# Editing a nanobody against a transport-associated OB domain

The target is a transport-associated OB type 2 domain-containing protein, and the sequence used here may represent just one domain of it. The binding site is a patch of beta strands and loops, with hydrophobic side chains in the middle and acidic ones around them.

Target sequence: MTMKIPAGDVKPGVLATIFGEQFRLRYITYHNVGSVTLRFQPGDEPLSPFTENDVLTMTVPRTFEVEVDSDGR

The binder is a 119-residue nanobody, which starts as: QVQLQESGGGLVQAGGSLRLSCAASGSTFSGYVYGWYRQAPGKEREFVAAINRDRNVIYRDSVKGRFTISRDNAKNTVYLQMNSLKPEDTAVYYCAANRRRGDEIERYWGQGTQVTVSS

Backbone model:
Amino acid sequence: MTMKIPAGDVKPGVLATIFGEQFRLRYITYHNVGSVTLRFQPGDEPLSPFTENDVLTMTVPRTFEVEVDSDGR
Amino acid sequence: QVQLQESGGGLVQAGGSLRLSCAASGSTFSGYVYGWYRQAPGKEREFVAAINRDRNVIYRDSVKGRFTISRDNAKNTVYLQMNSLKPEDTAVYYCAANRRRGDEIERYWGQGTQVTVSS
Repeated sequence: MTMKIPAGDVKPGVLATIFGEQFRLRYITYHNVGSVTLRFQPGDEPLSPFTENDVLTMTVPRTFEVEVDSDGR
Repeated sequence: QVQLQESGGGLVQAGGSLRLSCAASGSTFSGYVYGWYRQAPGKEREFVAAINRDRNVIYRDSVKGRFTISRDNAKNTVYLQMNSLKPEDTAVYYCAANRRRGDEIERYWGQGTQVTVSS
């Protein structure tokens, strides 16, 4: 089951569906101009410090809706 | 059903640039999320970049700042501008189109275009 959460409200560790792929949110950076940068690791594996070079990045408004797994955190 | 045709691949020296194109036909273009994936010999296919209807983008960090994904809804075409190419970027590049239909994701793949970056 998934739910939509604004990008400004998601937390690291959630499992998100981004553009038809499952990615686990690793980091969030909040910017002064009302956007956030989300950094994901690919797949549904638990967070790991050893996957930093396989990170994916998107920058979106804080209001951008992120589809997250409701069981995932 | 969507048909995807990639073009623009080729041989280029390290530090060079290529622009890949993905022409979509057979369905409404604007309803799909478009992405680029790549597969090097002996490796699994990996995600590179994607762009949604509203032009929000996501990039693999190893290409961020070097590659730019864009879409032209009037021409039903998605582009991947690849700058500062490295030998590690050598792969077959695939275009994909995704759309949610009910509880499932519809996905279509192109045939791929070879990119070879020589040192």

Residues are numbered sequentially along each chain, without an antibody numbering scheme. All structures and binding effects here are model predictions, and experiments might show something different.

At the start, the binder's CDR2 loop lies against target residues including F19, F23, L56 and M58, while CDR3 reaches toward the target's G20, E21 and E67. Each round edits the parent sequence, meaning the best design so far, and only an improvement replaces it.

## Round 1: Y59L and N98I

In the binder's CDR2, Y59 makes a backbone-to-backbone hydrogen bond with target T57. In CDR3, N98 hydrogen-bonds to the backbone of target F19. The predicted consequence of editing both is stronger binding, and the pair is carried forward.

L59 keeps the backbone bond, I98 only grazes target F19 and G20, and binder K64 loses contact with target T57. These contacts do not explain the gain.

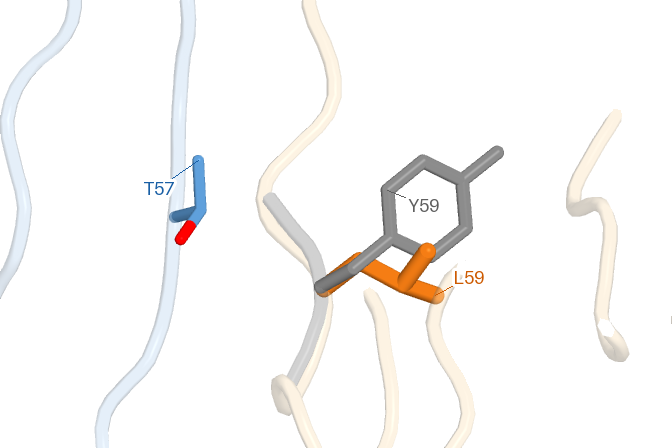
Y59L beside target T57, with the old side chain in gray, the new one in orange and the target in blue. Only one of the repeated predictions is pictured each time, with dashes for its possible hydrogen bonds; some don't hold up in repeat predictions, and the text doesn't count them.

## Round 2: N52Y and I58L

Both edits fall in CDR2, where N52 rests on target F19 and I58 nestles among target I18, F19, F23, F40, L56 and M58. Together they send predicted binding far below that of the parent sequence.

The variant has no reliable modelled placement. A bulky tyrosine may crowd target F19, although this round cannot separate the edits.

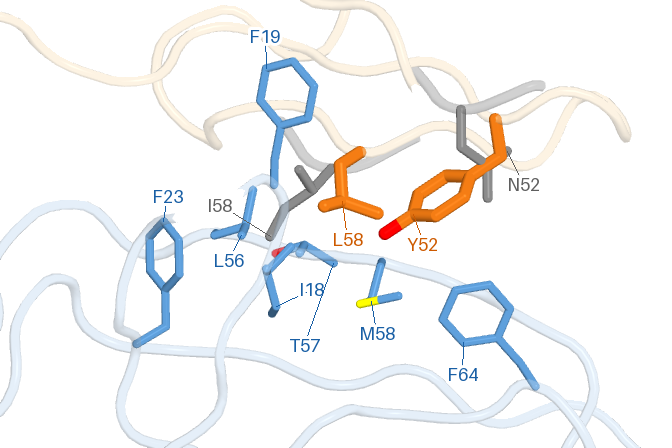
N52Y and I58L, with target residues including F19, L56, M58 and F64.

## Round 3: I51F and I58L

The same edit at the hydrophobic patch now comes with one at CDR2's I51, which has no lasting contact with the target. This variant is predicted to bind far worse.

Its position on the target is uncertain. Residue 51 usually points into a nanobody's core, so phenylalanine could distort the base of the loop.

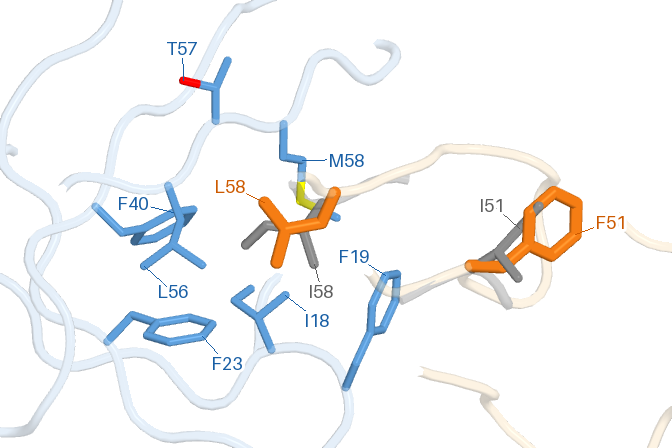
I51F and I58L laid onto the earlier design's pose, near target F19, F23, F40 and L56.

## Round 4: I58L and I105Y

Here I58L at the hydrophobic patch is paired with an edit to CDR3's I105, which lies against target G20. Modelled in complex, the variant appears to be a stronger binder, and it becomes the parent sequence.

L58 keeps isoleucine's contacts and adds target T57. Y105 touches target T17 and G20 and hydrogen-bonds to E67, while target E21 loses its contact with binder F47 and its salt bridge with binder R107. Tyrosine's broad ring and polar tip may outweigh those losses, though either edit could contribute.

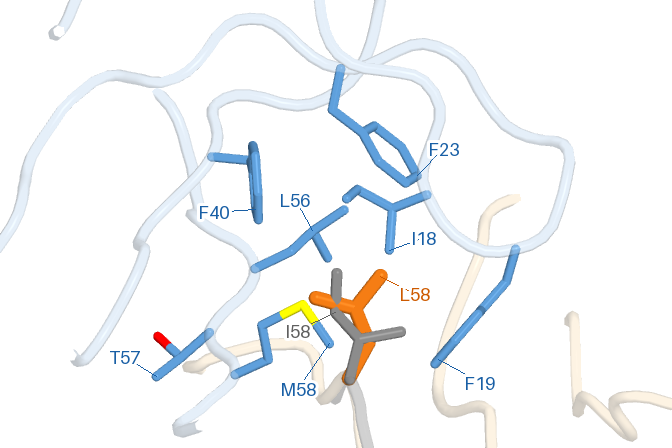
I58L among target I18, F19, F23, F40, L56, T57 and M58.

## Round 5: V57T

The binder's V57, in CDR2, only brushes target T57, M58 and T59. After V57T, the binder is expected to hold on more loosely than the parent sequence does.

The threonine still skims target T57 and M58, so the contacts explain little. Trading a methyl for a hydroxyl may be unfavorable for the loop itself.

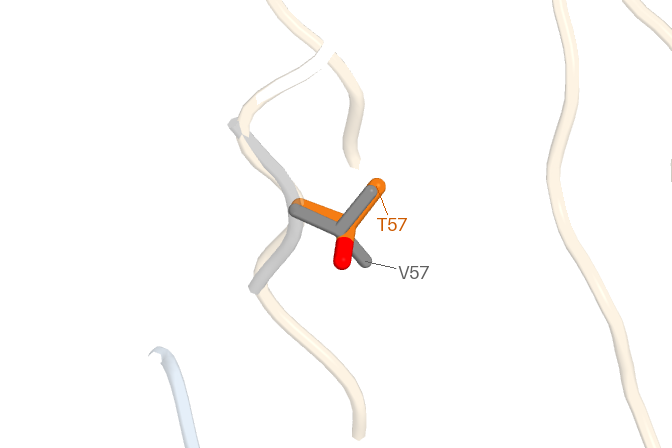
V57T, with no target residue close enough to be drawn.

## Round 6: R100E

This edit reverses the charge of CDR3's R100, which forms a salt bridge with target E67. Predicted binding is preserved, and the parent sequence stays.

E100 sits near the like charge of target E67 but pairs with target K4, and binder R107 regains its bridge to target E21. The new attractions plausibly offset the repulsion.

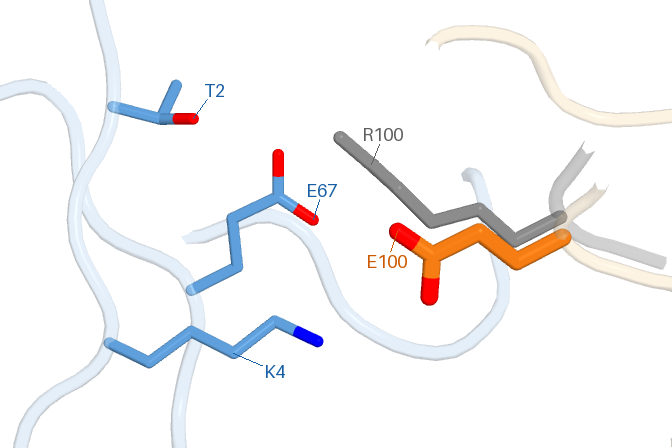
R100E with target T2, K4 and E67.

## Round 7: L58I

Binder L58, in the middle of the hydrophobic patch, returns to isoleucine. Computed binding is flat against the parent sequence, which keeps leucine.

I58 touches the same target residues except T57, and binder F47 regains target E21. Either isomer seems to fit, which points to I105Y for the gain in round 4, and to N52Y and I51F for the losses in rounds 2 and 3.

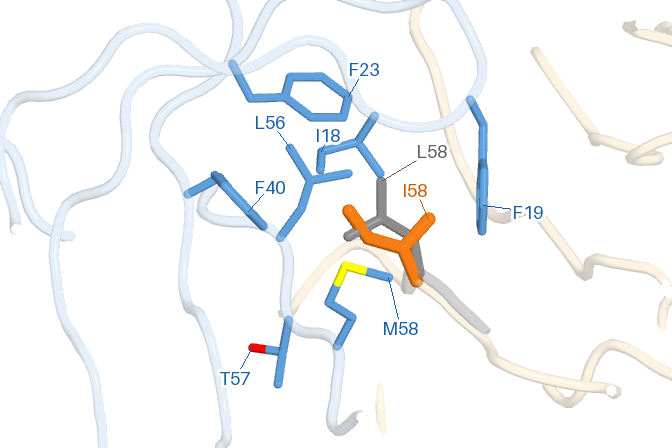
L58I amid target residues including F19, F23, F40 and M58.

## Round 8: L59Y and Y105T

Binder L59 shares a backbone bond with target T57, while Y105 contacts target T17, G20 and E67. With both edited, the interface is predicted to bind far worse.

Y59 loses the backbone bond and only grazes target L56, and T105 scarcely reaches target G20. Binder R60 slips off target L56, although binder R107 bridges to target E21. Threonine is probably too short to do tyrosine's job, but the edits are not separated here.

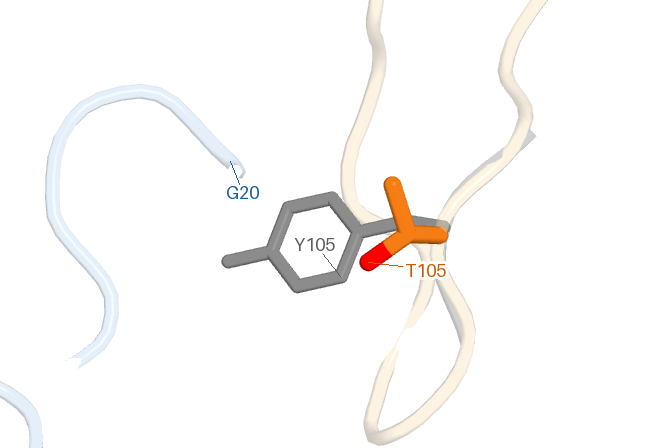
Y105T near target G20, with the old binder laid onto the new pose.

## Round 9: R100Y and R107A

Two CDR3 arginines change: R100, which pairs with target E67, and R107, which hydrogen-bonds to the backbone of target G20. The modelled variant looks like a far weaker binder.

No dependable pose emerges. Removing both positive charges beside the acidic E21 and E67 of the target may leave CDR3 poorly anchored.

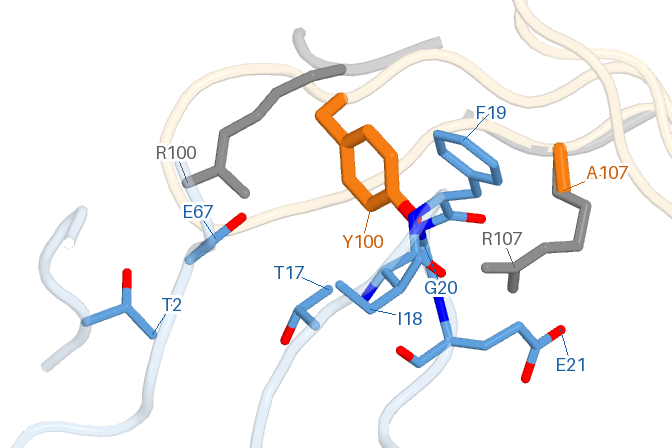
R100Y and R107A laid onto the earlier design's pose, near target G20, E21 and E67.

## Round 10: N52Y and R100M

Binder N52 lies against target F19, and binder R100 bridges to target E67. After these edits, the predicted hold is far looser than that of the parent sequence.

The new contacts cannot be read with confidence. Methionine cannot form a salt bridge, and a second large drop involving N52Y adds to the suspicion that a ring does not fit there.

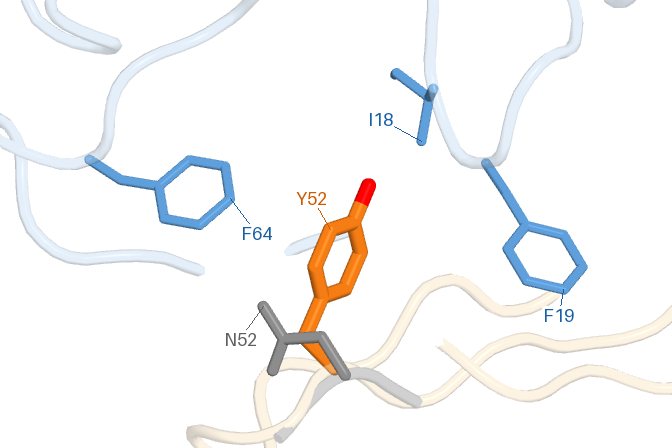
N52Y with target I18, F19 and F64.

## Round 11: R100K and R107K

Lysines replace the CDR3 arginines that contact target E67 and the G20 backbone. The computed result is about the same binding, so neither edit is kept.

K100 maintains the bridge to target E67, while K107 trades the backbone bond for a bridge to target E21. A flexible positive side chain seems sufficient along this acidic edge.

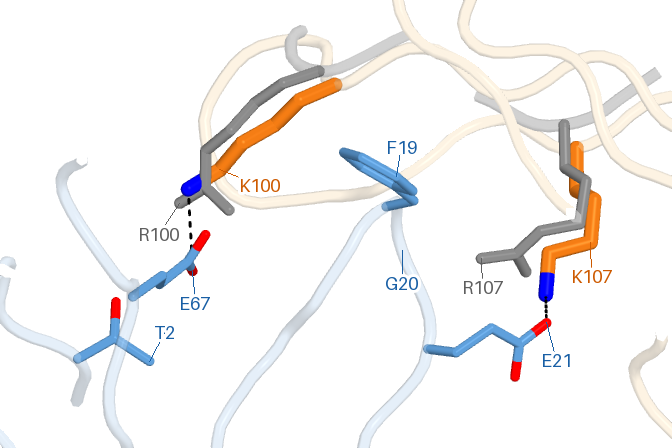
R100K and R107K with target residues including G20, E21 and E67.

## Round 12: L58F and L59I

Binder L58 fills the hydrophobic patch, and its neighbor L59 bonds to the backbone of target T57. These edits bring predicted binding far down from the parent sequence.

The complex has no trustworthy arrangement. Phenylalanine may overfill the patch, or isoleucine may disturb the adjacent backbone pairing.

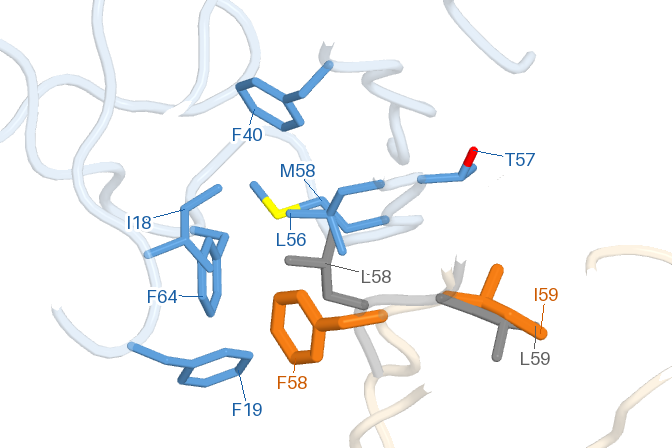
L58F and L59I near target F19, F40, L56, T57 and M58.

## Round 13: N52D

CDR2's N52, resting on target F19, becomes an acid of nearly the same shape. The interface is predicted to bind better, and N52D joins the parent sequence.

D52 still rests on target F19 and gains no new partner, so the contacts leave the improvement unexplained. Aspartate might help steady the CDR2 turn.

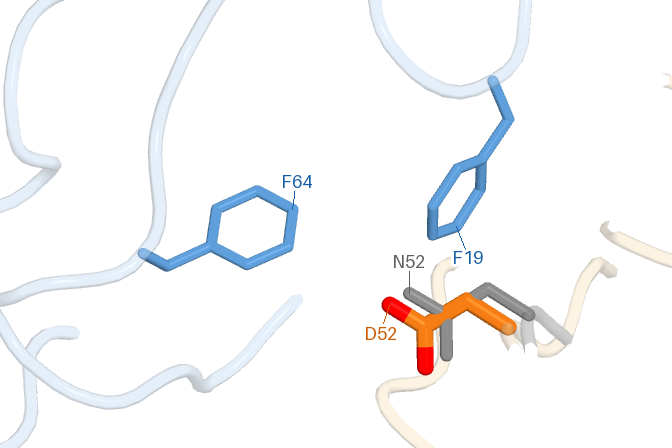
N52D beside target F19 and F64.

## Round 14: V57M

Binder V57, in light contact with target T57, M58 and T59, becomes the longer methionine. In the modelled complex it seems no different as a binder, and valine stays.

M57 brushes the same residues. Given the loss with threonine, nonpolar character may matter more here than shape.

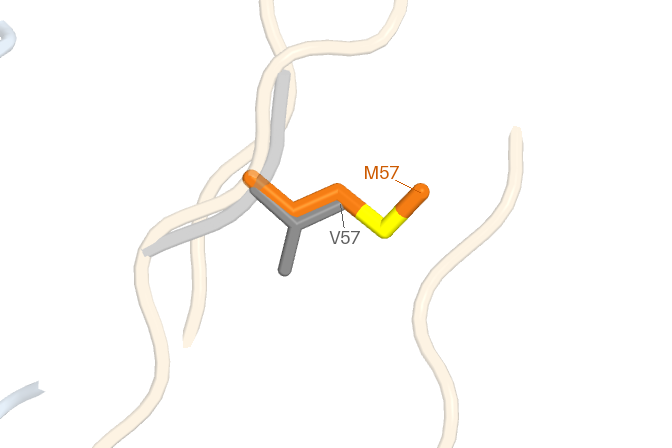
V57M, with no target residue near enough to appear.

## Round 15: R100Y

Binder R100, the partner of target E67, now changes to tyrosine on its own. The binder is expected to grip more loosely than the parent sequence does.

Y100 makes no consistent target contact. Arginine, lysine and glutamate each find an opposite charge from this position, so the likely cost is having no salt bridge at all.

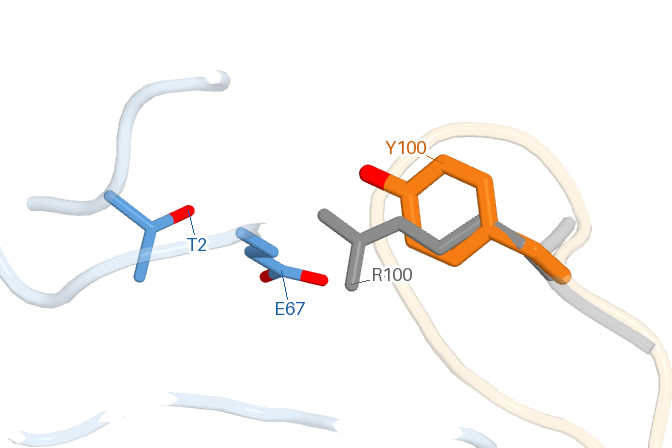
R100Y with target T2 and E67.

## Round 16: L59Y

Binder L59, backbone-bonded to target T57, reverts to tyrosine. Predicted binding is essentially unchanged, and leucine remains.

The backbone bond survives. Binder K64 regains target T57, while binder L58 loses target I18 and binder R60 loses target L56. This tolerance suggests that N98I mattered more in round 1 and Y105T in round 8, although the parent sequence has since changed.

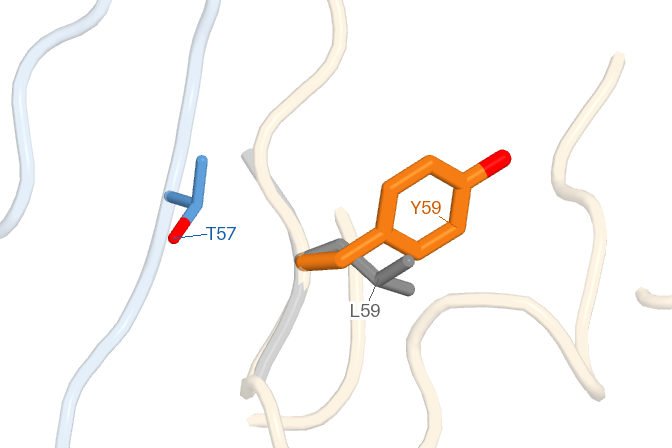
L59Y next to target T57.

## Round 17: I98T

CDR3's I98 makes only glancing contact with target F19 and G20. With threonine there, computed binding is level with the parent sequence, and the edit is not kept.

T98 touches those residues just as lightly, while binder R60 and S62 add contacts with target D54. Both side chains branch close to the backbone, so shape may count for more than hydrophobicity.

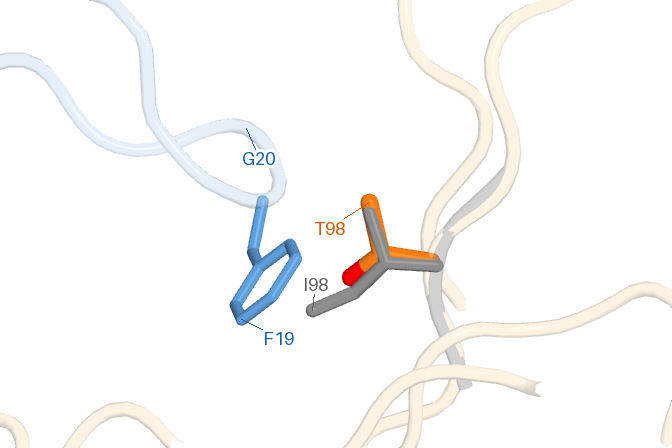
I98T near target F19 and G20.

## Round 18: N56I and L58I

In CDR2, N56 leans on target V60 and F64, and L58 occupies the hydrophobic patch. The double variant is predicted to bind no differently, so the parent sequence stands.

I56 keeps the same partners, and I58 loses target I18 and T57. Binder F47 picks up target E21 and F23, and binder R60 shifts its packing from target L56 to D54. Extra hydrophobicity at position 56 appears to offer little.

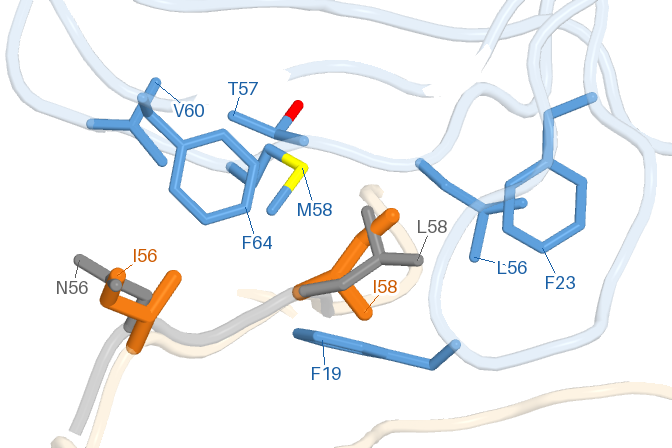
N56I and L58I with target residues including F19, L56, V60 and F64.

## Round 19: D52E and I98M

Binder D52 sits against target F19, and binder I98 grazes target F19 and G20. With both lengthened, the modelled variant appears to be a far weaker binder.

It settles into no reliable pose. Glutamate may be too long for position 52, in line with the tyrosine variants, but methionine at 98 could also be responsible.

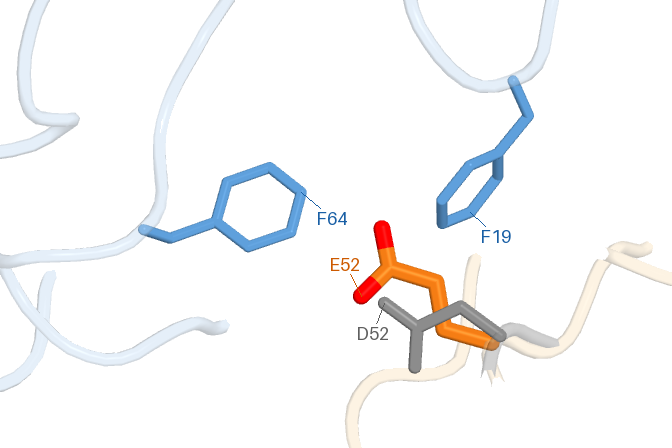
D52E laid onto the earlier design's pose, beside target F19 and F64.

## The final design: N52D, I58L, Y59L, N98I and I105Y

The best design comes from round 13. It is predicted to bind far better than the starting nanobody, with a confidently modelled interface.

Final sequence: QVQLQESGGGLVQAGGSLRLSCAASGSTFSGYVYGWYRQAPGKEREFVAAIDRDRNVLLRDSVKGRFTISRDNAKNTVYLQMNSLKPEDTAVYYCAAIRRRGDEYERYWGQGTQVTVSS

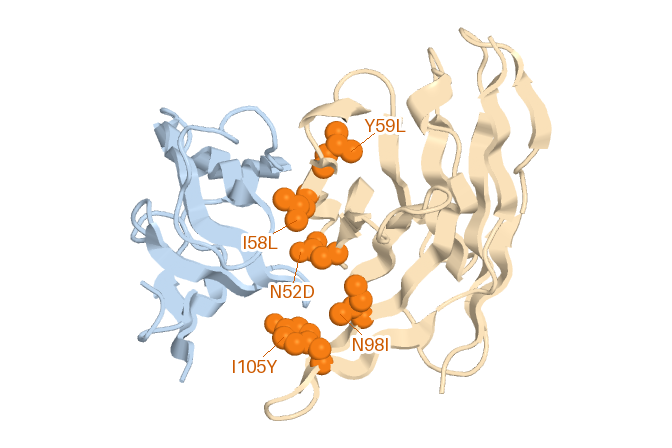
The whole final complex, with the target in pale blue, the binder in pale orange and the side chains that differ from the start as orange spheres.

## What this target wants from a binder

The predictions favor leucine or isoleucine at binder position 58, seated among target F19, F23, F40, L56 and M58. Binder V33, A50 and a short polar residue at 52, preferably aspartate, surround target F19. Position 59 contributes through its backbone and accepts leucine or tyrosine. The unedited framework adds polar contacts, from Y37 to target E21, R60 to target D54, and D61 to target V55 and T57.

In CDR3, the models favor tyrosine at 105, spanning target T17, G20 and E67. They also favor a charged residue at 100 and probably a positive one at 107, while isoleucine or threonine serves at 98.

On the binder, the predictions argue directly against threonine at 57 and tyrosine at 100. Paired edits suggest, less certainly, avoiding larger side chains at 51, 52 and 58, a short one at 105, and the loss of both charges at 100 and 107.